Mutations in an antibody Fv modelled against acylphosphatase

The target was acylphosphatase from Hyphomicrobiales, possibly a single domain of it: MSVDLFAFHVRITGKVQGVSYRAWTRDEAVQLGLTGWVRNEGDGSVSALIVGTSKSTSAMLERLWDGPSGSKVRAVDPQAIILDRALDGFVIADTV

The starting Fv (chains numbered sequentially; H: heavy, L: light, target residues unprefixed) was: VH: EVQLVESGGGLVQPGGSLRLSCAASGFTGTFNIIDWVRQAPGKGLEWVADVIIVLDLPIYNQRFKGRFTLSVDRSKNTLYLQMNSLRAEDTAVYYCARLNFTRRSLDYWGQGTLVTVSS VL: DIQMTQSPSSLSASVGDRVTITCKASQDINSYVAWYQQKPGKAPKLLIYSTDDLETGVPSRFSGSGSGTDFTLTISSLQPEDFATYYCQQRKNYPVTFGQGTKVEIK

Here is the predicted structure of the unmutated complex.
Amino acid sequence: MSVDLFAFHVRITGKVQGVSYRAWTRDEAVQLGLTGWVRNEGDGSVSALIVGTSKSTSAMLERLWDGPSGSKVRAVDPQAIILDRALDGFVIADTV
Amino acid sequence: EVQLVESGGGLVQPGGSLRLSCAASGFTGTFNIIDWVRQAPGKGLEWVADVIIVLDLPIYNQRFKGRFTLSVDRSKNTLYLQMNSLRAEDTAVYYCARLNFTRRSLDYWGQGTLVTVSS
Amino acid sequence: DIQMTQSPSSLSASVGDRVTITCKASQDINSYVAWYQQKPGKAPKLLIYSTDDLETGVPSRFSGSGSGTDFTLTISSLQPEDFATYYCQQRKNYPVTFGQGTKVEIK
Repeated sequence: MSVDLFAFHVRITGKVQGVSYRAWTRDEAVQLGLTGWVRNEGDGSVSALIVGTSKSTSAMLERLWDGPSGSKVRAVDPQAIILDRALDGFVIADTV
Repeated sequence: EVQLVESGGGLVQPGGSLRLSCAASGFTGTFNIIDWVRQAPGKGLEWVADVIIVLDLPIYNQRFKGRFTLSVDRSKNTLYLQMNSLRAEDTAVYYCARLNFTRRSLDYWGQGTLVTVSS
Repeated sequence: DIQMTQSPSSLSASVGDRVTITCKASQDINSYVAWYQQKPGKAPKLLIYSTDDLETGVPSRFSGSGSGTDFTLTISSLQPEDFATYYCQQRKNYPVTFGQGTKVEIK
């Protein structure tokens, strides 16, 4: 957190709902020291915000392709964004 | 439209150095990855390295450990491949190519630049 | 490292023939396979991504199939412009690796 932070909005498609993908994502993000959130979308996709160092965000983007047993990730589509403050923790968020 | 143009190839003696450039334009979005791929004459394709541009984070094929360094000049939208301690087996056409991360595939390629390592 | 082994290394075929090229990974790569076409003196061109998805502008005579470790590129009716070398590629794990190539020649 004392160095440059990078933020990505990520859309994940495939068989990613109803397979514990969000819980898996939170656990992986916590292991990497990331902050942000993950949520299901109404169209069957999963969205996430990941915030952290260059290495931790890059590692997370690769891990999102794996997913938990029972998932089938078809695509991981990240977009870099500007975030002007740090976030606390990594949470599973409600669909908005 | 996406365009990639390599330059800087040429003839170099064994043990020498050469810096290749990849000028990139037409990218959309804020997450872009560029690969370097090489092809020795009459041979197949070999992945050299990639870089996540926004992160300035290169990843290398370990076969080139310590000899090749990738860097990014974001102000010029240009990537550089610094090749040191060159050997005859490094003779190849060097391509830069854009990775479509969502499709895990190289969808735009430059025309390549030839590096010849010979006495 | 994941090794990608293509078969055959070369083949001869006539216009109109059905051509099949296989690619075997040394370990499970899920569906993270792309296929490229390369003509002499040219850069490779993406044909298929994610095992079976056609890149924009690629003719429907090209198709891909497979899963896990075994993958296939098929050209249903070979055309004169299809004589080229074809490469498979995995991008599940670093280092990224390509098959050794399959040269399709006119008979």

All structures and binding outcomes described here were computed predictions, not measurements.

The first mutant, with leucine in place of H:Val54 and valine in place of L:Tyr94, was predicted to bind about as well as the starting design. In CDR-H2, leucine reached Phe6 as well as Phe8, while in CDR-L3, valine lost the tyrosine's faint contact with Glu62. New polar bonds to Asp77 and Arg74 may have offset the loss of H:Thr30's hydrogen bonds to Gln79. The starting sequence remained the working design.

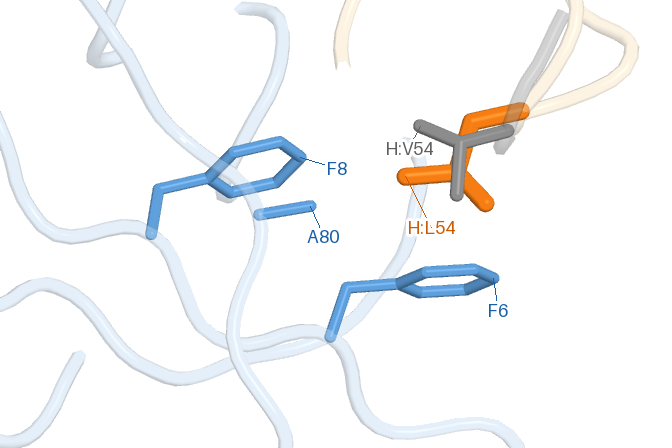
Leucine in place of H:Val54 near Phe6, Phe8 and Ala80, with the old side chain gray, the new one orange and target residues blue. In every panel, a dashed line is a polar contact in that particular model; the text follows the consensus of the predictions, so the two can differ.

With tyrosine in place of H:Phe101 and valine in place of H:Thr102, predicted affinity fell sharply, and the complex could not be modelled reliably. These CDR-H3 neighbors had played different roles. Phenylalanine lay against Leu61, Trp65, Val76 and Pro78, while threonine touched Ala75 and hydrogen-bonded to the Val76 backbone. Adding a hydroxyl to the first or removing one from the second could have been responsible.

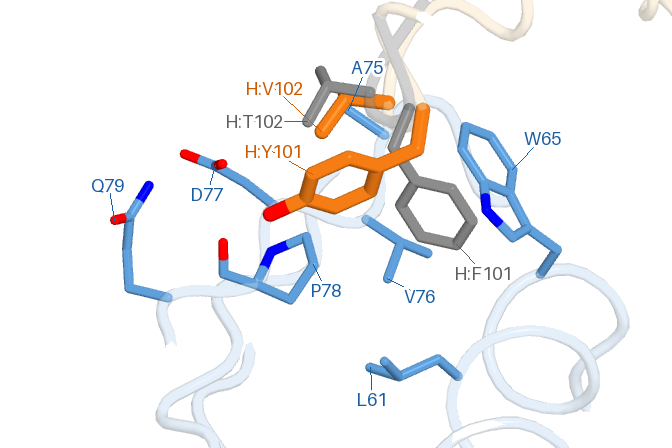
Tyrosine at H:101 and valine at H:102, overlaid on the earlier pose near Leu61, Trp65, Val76 and Pro78.

For arginine in place of H:Leu55 and aspartate in place of L:Tyr32, the computed verdict was strongly unfavorable, and no dependable binding position emerged. The leucine had nestled among Phe6, Phe8, Ser54 and Ser58. The CDR-L1 tyrosine had rested against Trp65 and hydrogen-bonded to its backbone. Both mutations brought charge to largely nonpolar contacts.

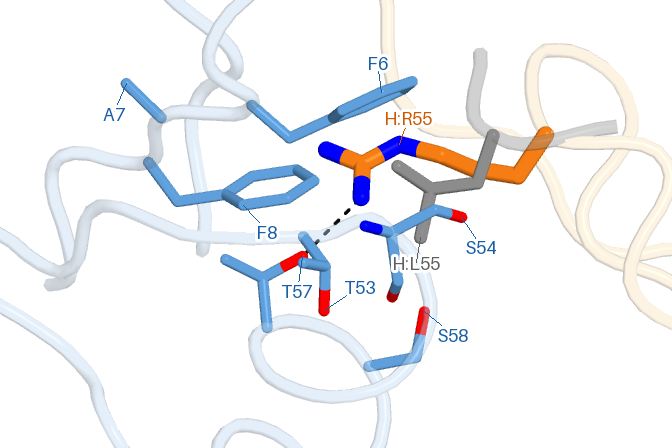
Arginine in place of H:Leu55 near Phe6, Phe8, Ser54 and Ser58.

When lysine was put in place of H:Phe101 and leucine in place of H:Arg104, expected binding dropped steeply, leaving the Fv's placement uncertain. Lysine offered a charged tip where an aromatic ring had met hydrophobic residues. Leucine could not reproduce the CDR-H3 arginine's salt bridge with Glu62. Their separate costs could not be distinguished.

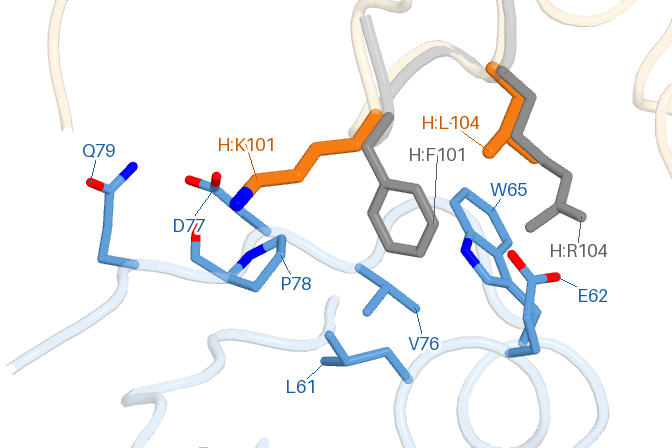
Lysine at H:101 and leucine at H:104, overlaid on the earlier pose near Leu61, Glu62, Trp65 and Pro78.

Arginine in place of H:Leu55, this time alone, greatly reduced predicted binding relative to the working design and gave no trustworthy complex. It was therefore damaging without the aspartate at L:32. A long, charged side chain was probably ill suited to the space between the target's two phenylalanines and the helix bearing Ser54 and Ser58.

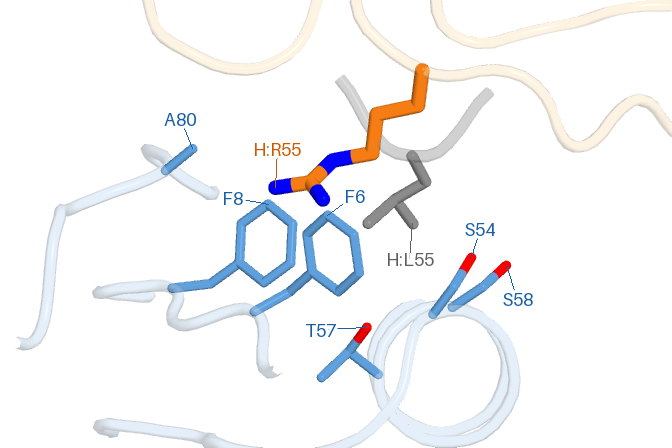
Arginine in place of H:Leu55, overlaid on the earlier pose near Phe6, Phe8, Ser54 and Ser58.

Given only valine in place of H:Thr102, the model expected much weaker binding and could not settle on an orientation. Valine has nearly the shape of threonine but carries a methyl instead of the hydroxyl, which suggested that hydrogen bonding to the Val76 backbone mattered. This mutation could also account for the earlier double mutant, leaving tyrosine at H:101 unjudged.

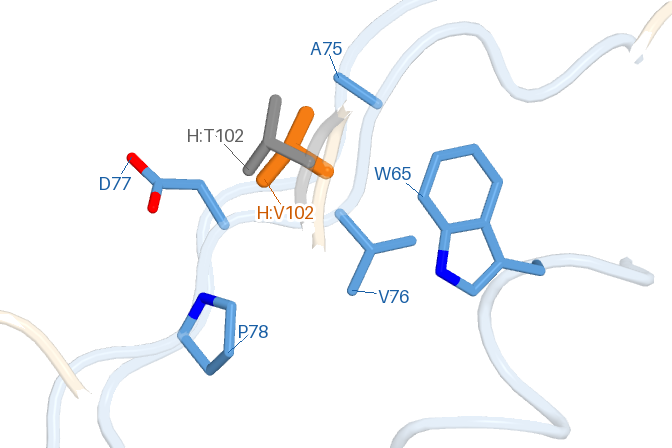
Valine in place of H:Thr102, overlaid on the earlier pose near Ala75, Val76 and Asp77.

Tyrosine in place of H:Arg104 put predicted binding far below that of the working design, with an unresolved interface. Arginine had both paired with Glu62 and leaned against Trp65. Tyrosine could in principle supply the second contact, but like the leucine tried earlier, it lacked the positive charge that the first required.

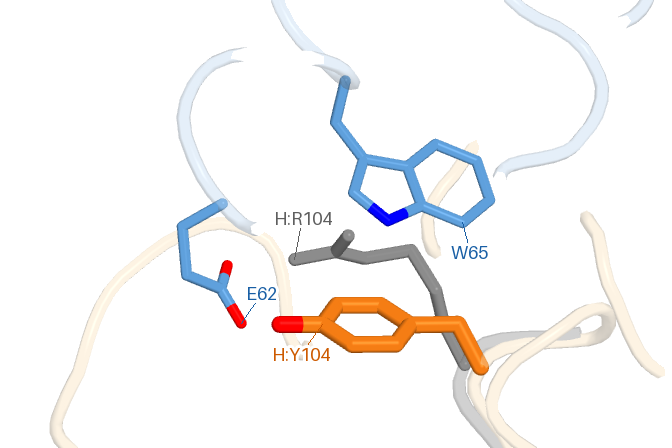
Tyrosine in place of H:Arg104, overlaid on the earlier pose near Glu62 and Trp65.

As a result of aspartate in place of H:Thr102 and leucine in place of L:Tyr32, computed affinity decreased greatly, and the docking became unreliable. Aspartate normally cannot donate a hydrogen bond and might have been repelled by Asp77. Leucine lacked both the ring and the hydroxyl that tyrosine had presented to Trp65. Either could have caused the decline.

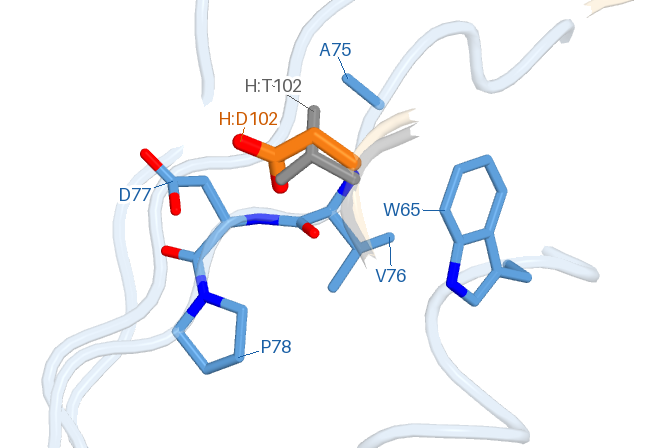
Aspartate in place of H:Thr102, overlaid on the earlier pose near Ala75, Val76 and Asp77.

For threonine in place of H:Val54 and tyrosine in place of H:Leu55, the prediction was heavily unfavorable, with no convincing arrangement of the partners. Both mutations added hydroxyls to the hydrophobic part of CDR-H2 facing Phe6 and Phe8, and tyrosine also added bulk. Polarity, crowding or both may have been at fault.

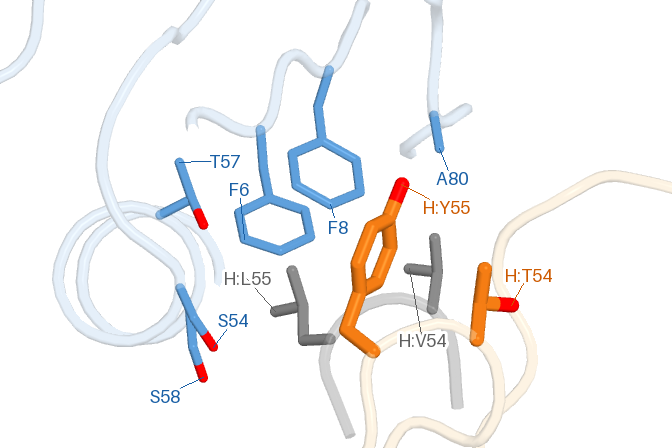
Threonine at H:54 and tyrosine at H:55, overlaid on the earlier pose near Phe6, Phe8, Ser54 and Ser58.

When serine was put in place of H:Thr102, predicted binding rose greatly, and this mutant became the working design. Serine kept the hydrogen bond to the Val76 backbone but gave up the contact with Ala75, and H:Leu55 lost its backbone hydrogen bond to Ser54. These contacts did not explain the gain. Taken with the valine result, it suggested that the hydroxyl was useful and that threonine's methyl hindered the fit against this target strand.

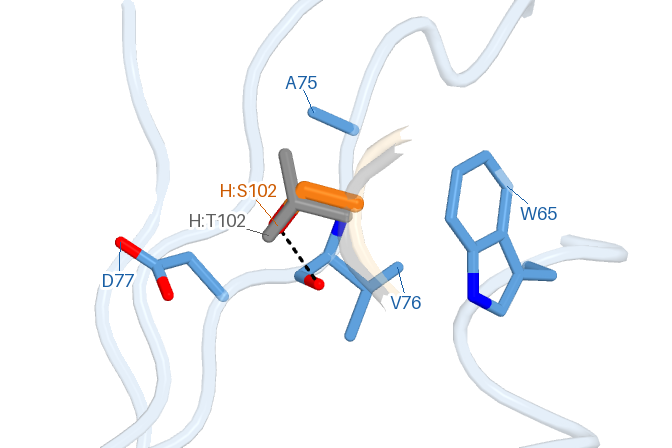
Serine in place of H:Thr102 near Trp65, Ala75, Val76 and Asp77.

Glutamate in place of H:Leu57, together with phenylalanine in place of L:Tyr94, improved modelled binding, and both were carried forward. The CDR-H2 leucine had simply touched Lys55. Glutamate formed a salt bridge with it, hydrogen-bonded to Ser54 and reached Ser58, apparently a better match for this polar stretch of helix. Phenylalanine made firmer contact with Glu62 than tyrosine had, and L:Tyr32 gained a hydrogen bond to the Val73 backbone. Neither mutation could be credited alone.

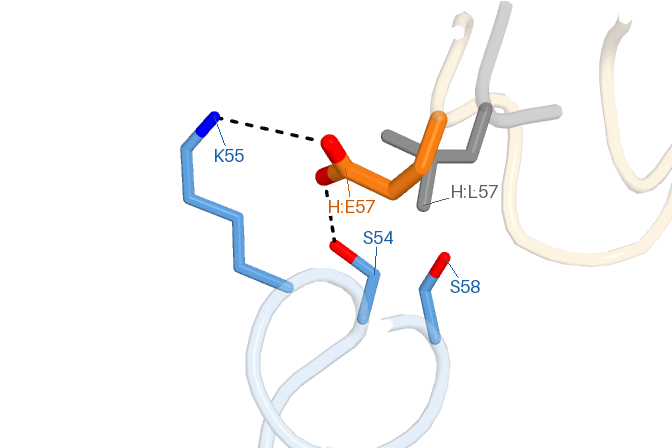
Glutamate in place of H:Leu57 near Ser54, Lys55 and Ser58.

Given phenylalanine in place of H:Leu55 and arginine in place of L:Asn30, the model expected greatly diminished binding, and both were discarded. Phenylalanine touched the same four residues as leucine, while the CDR-L1 arginine traded asparagine's hydrogen bond to Lys72 for a salt bridge with Asp66. H:Thr30 regained contacts with Gln79 and Ala80, but H:Glu57 no longer lay closely against Ser54 and Lys55. The larger ring may have displaced CDR-H2, although the contacts did not clearly explain so large a drop.

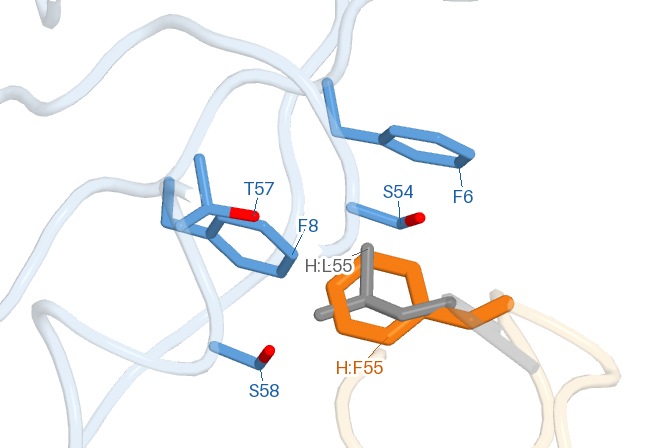
Phenylalanine in place of H:Leu55 near Phe6, Phe8, Ser54 and Ser58.

Isoleucine in place of H:Val54 and arginine in place of L:Lys92 lifted predicted binding above that of the working design, and both were kept. Valine had by then only grazed Phe6 and Phe8, whereas the longer isoleucine sat firmly against Phe6. In CDR-L3, arginine preserved lysine's salt bridge with Asp66. Closer hydrophobic contact or better charge pairing might have helped, though leucine at H:54 had brought no net gain in its own pairing.

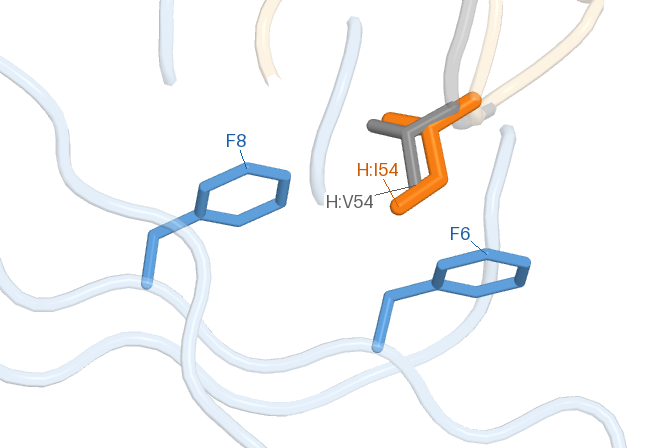
Isoleucine in place of H:Val54 near Phe6 and Phe8.

With lysine in place of H:Ile52, computed affinity held roughly steady, and the working design was unchanged. The CDR-H2 isoleucine had only brushed Ser58 and Leu61, while lysine hydrogen-bonded to Ser58 and formed a salt bridge with Glu62. The added bonds may merely have repaid the cost of removing lysine from water, particularly as H:Arg104 already engaged Glu62.

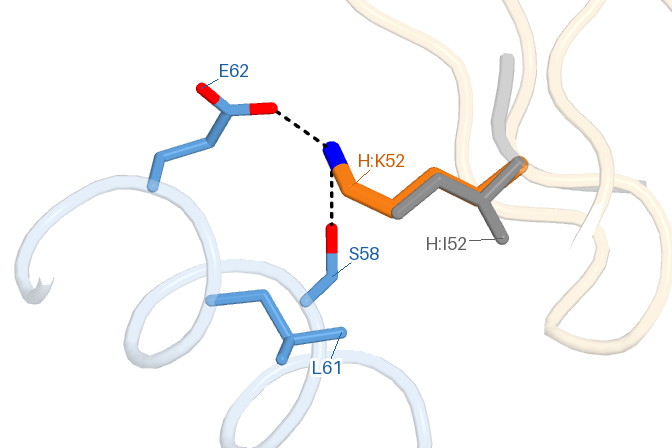
Lysine in place of H:Ile52 near Ser58, Leu61 and Glu62.

For asparagine in place of H:Phe101, the predicted verdict was strongly unfavorable, and the Fv could not be positioned with confidence. A small polar amide presumably could not cover the surface formed by Leu61, Trp65, Val76 and Pro78. As a lone mutation, it showed directly how much the modelled interface depended on this phenylalanine.

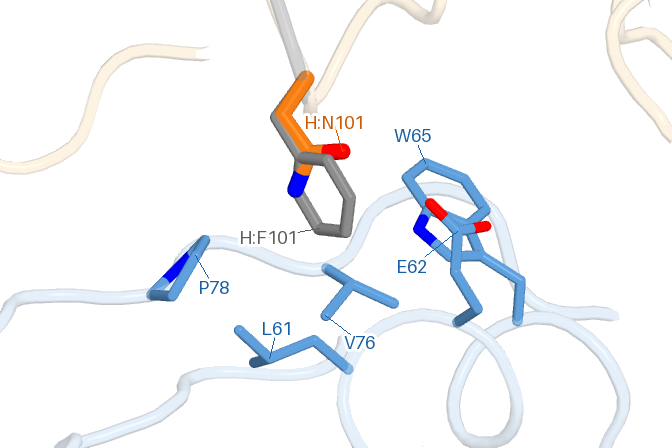
Asparagine in place of H:Phe101, overlaid on the earlier pose near Leu61, Trp65, Val76 and Pro78.

When glutamate was put in place of H:Arg103 and glutamine in place of L:Pro95, expected binding fell markedly, and neither was retained. Neither position, in CDR-H3 and CDR-L3 respectively, touched the target consistently before or after. Elsewhere, a salt bridge from L:Arg91 to Glu62 appeared and one from L:Asp53 to Arg74 disappeared. The cause was probably indirect, perhaps a change in loop shape or a less favorable charge near the target's acidic residues.

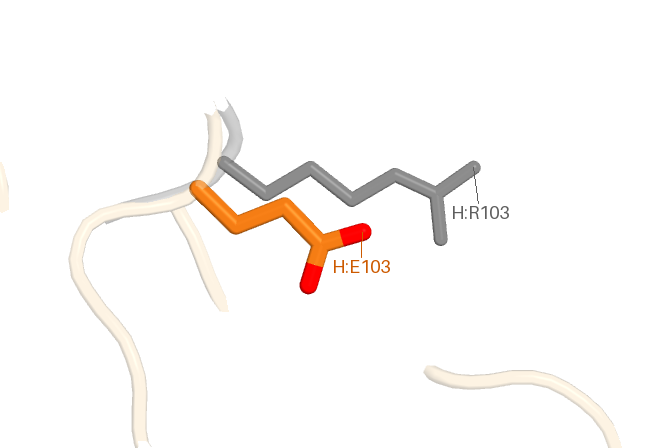
Glutamate in place of H:Arg103, with no target residue close enough to be drawn.

The best design overall carried H:Ile54, H:Glu57, H:Ser102, L:Arg92 and L:Phe94. It had a confidently modelled interface and was predicted to bind far better than the start. Its sequence was: VH: EVQLVESGGGLVQPGGSLRLSCAASGFTGTFNIIDWVRQAPGKGLEWVADVIIILDEPIYNQRFKGRFTLSVDRSKNTLYLQMNSLRAEDTAVYYCARLNFSRRSLDYWGQGTLVTVSS VL: DIQMTQSPSSLSASVGDRVTITCKASQDINSYVAWYQQKPGKAPKLLIYSTDDLETGVPSRFSGSGSGTDFTLTISSLQPEDFATYYCQQRRNFPVTFGQGTKVEIK

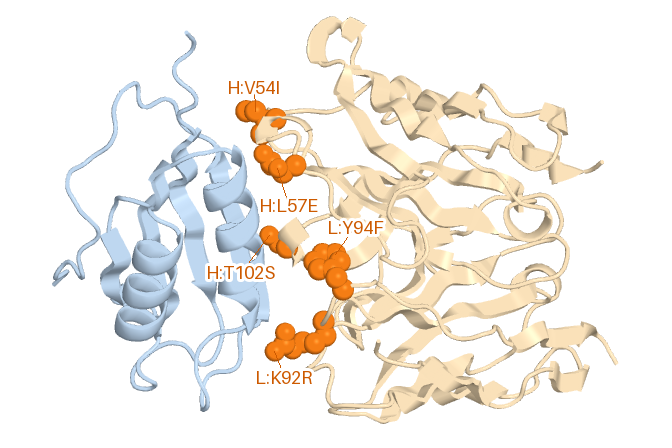
The final complex, with the target pale blue, the binder pale orange and side chains that differ from the start shown as orange spheres.

The predictions favored hydrophobic cover of the surface between the target's helix and strands. H:Phe101 lay over Leu61, Trp65, Val76 and Pro78, H:Phe31 met Phe8, Leu61 and Pro78, and the aliphatic H:Leu55 and H:Ile54 covered the patch around Phe6 and Phe8. L:Tyr32 provided a further ring against Trp65. Beside this core, they favored a small hydroxyl side chain at H:102, where serine finally bonded to both the Val76 backbone and Asp77. The surrounding charges were matched by H:Arg104 at Glu62, L:Arg92 at Asp66 and L:Asp53 at Arg74, with H:Glu57 beside Ser54 and Lys55.

The predictions argued against a charged residue at H:55, a small polar one at H:101, and losing the hydroxyl at H:102 or the arginine at H:104. On evidence from paired mutations only, they also discouraged aromatic bulk at H:55, replacing L:Tyr32, and altering H:Arg103 and L:Pro95. Extra salt bridges did not by themselves ensure stronger predicted binding.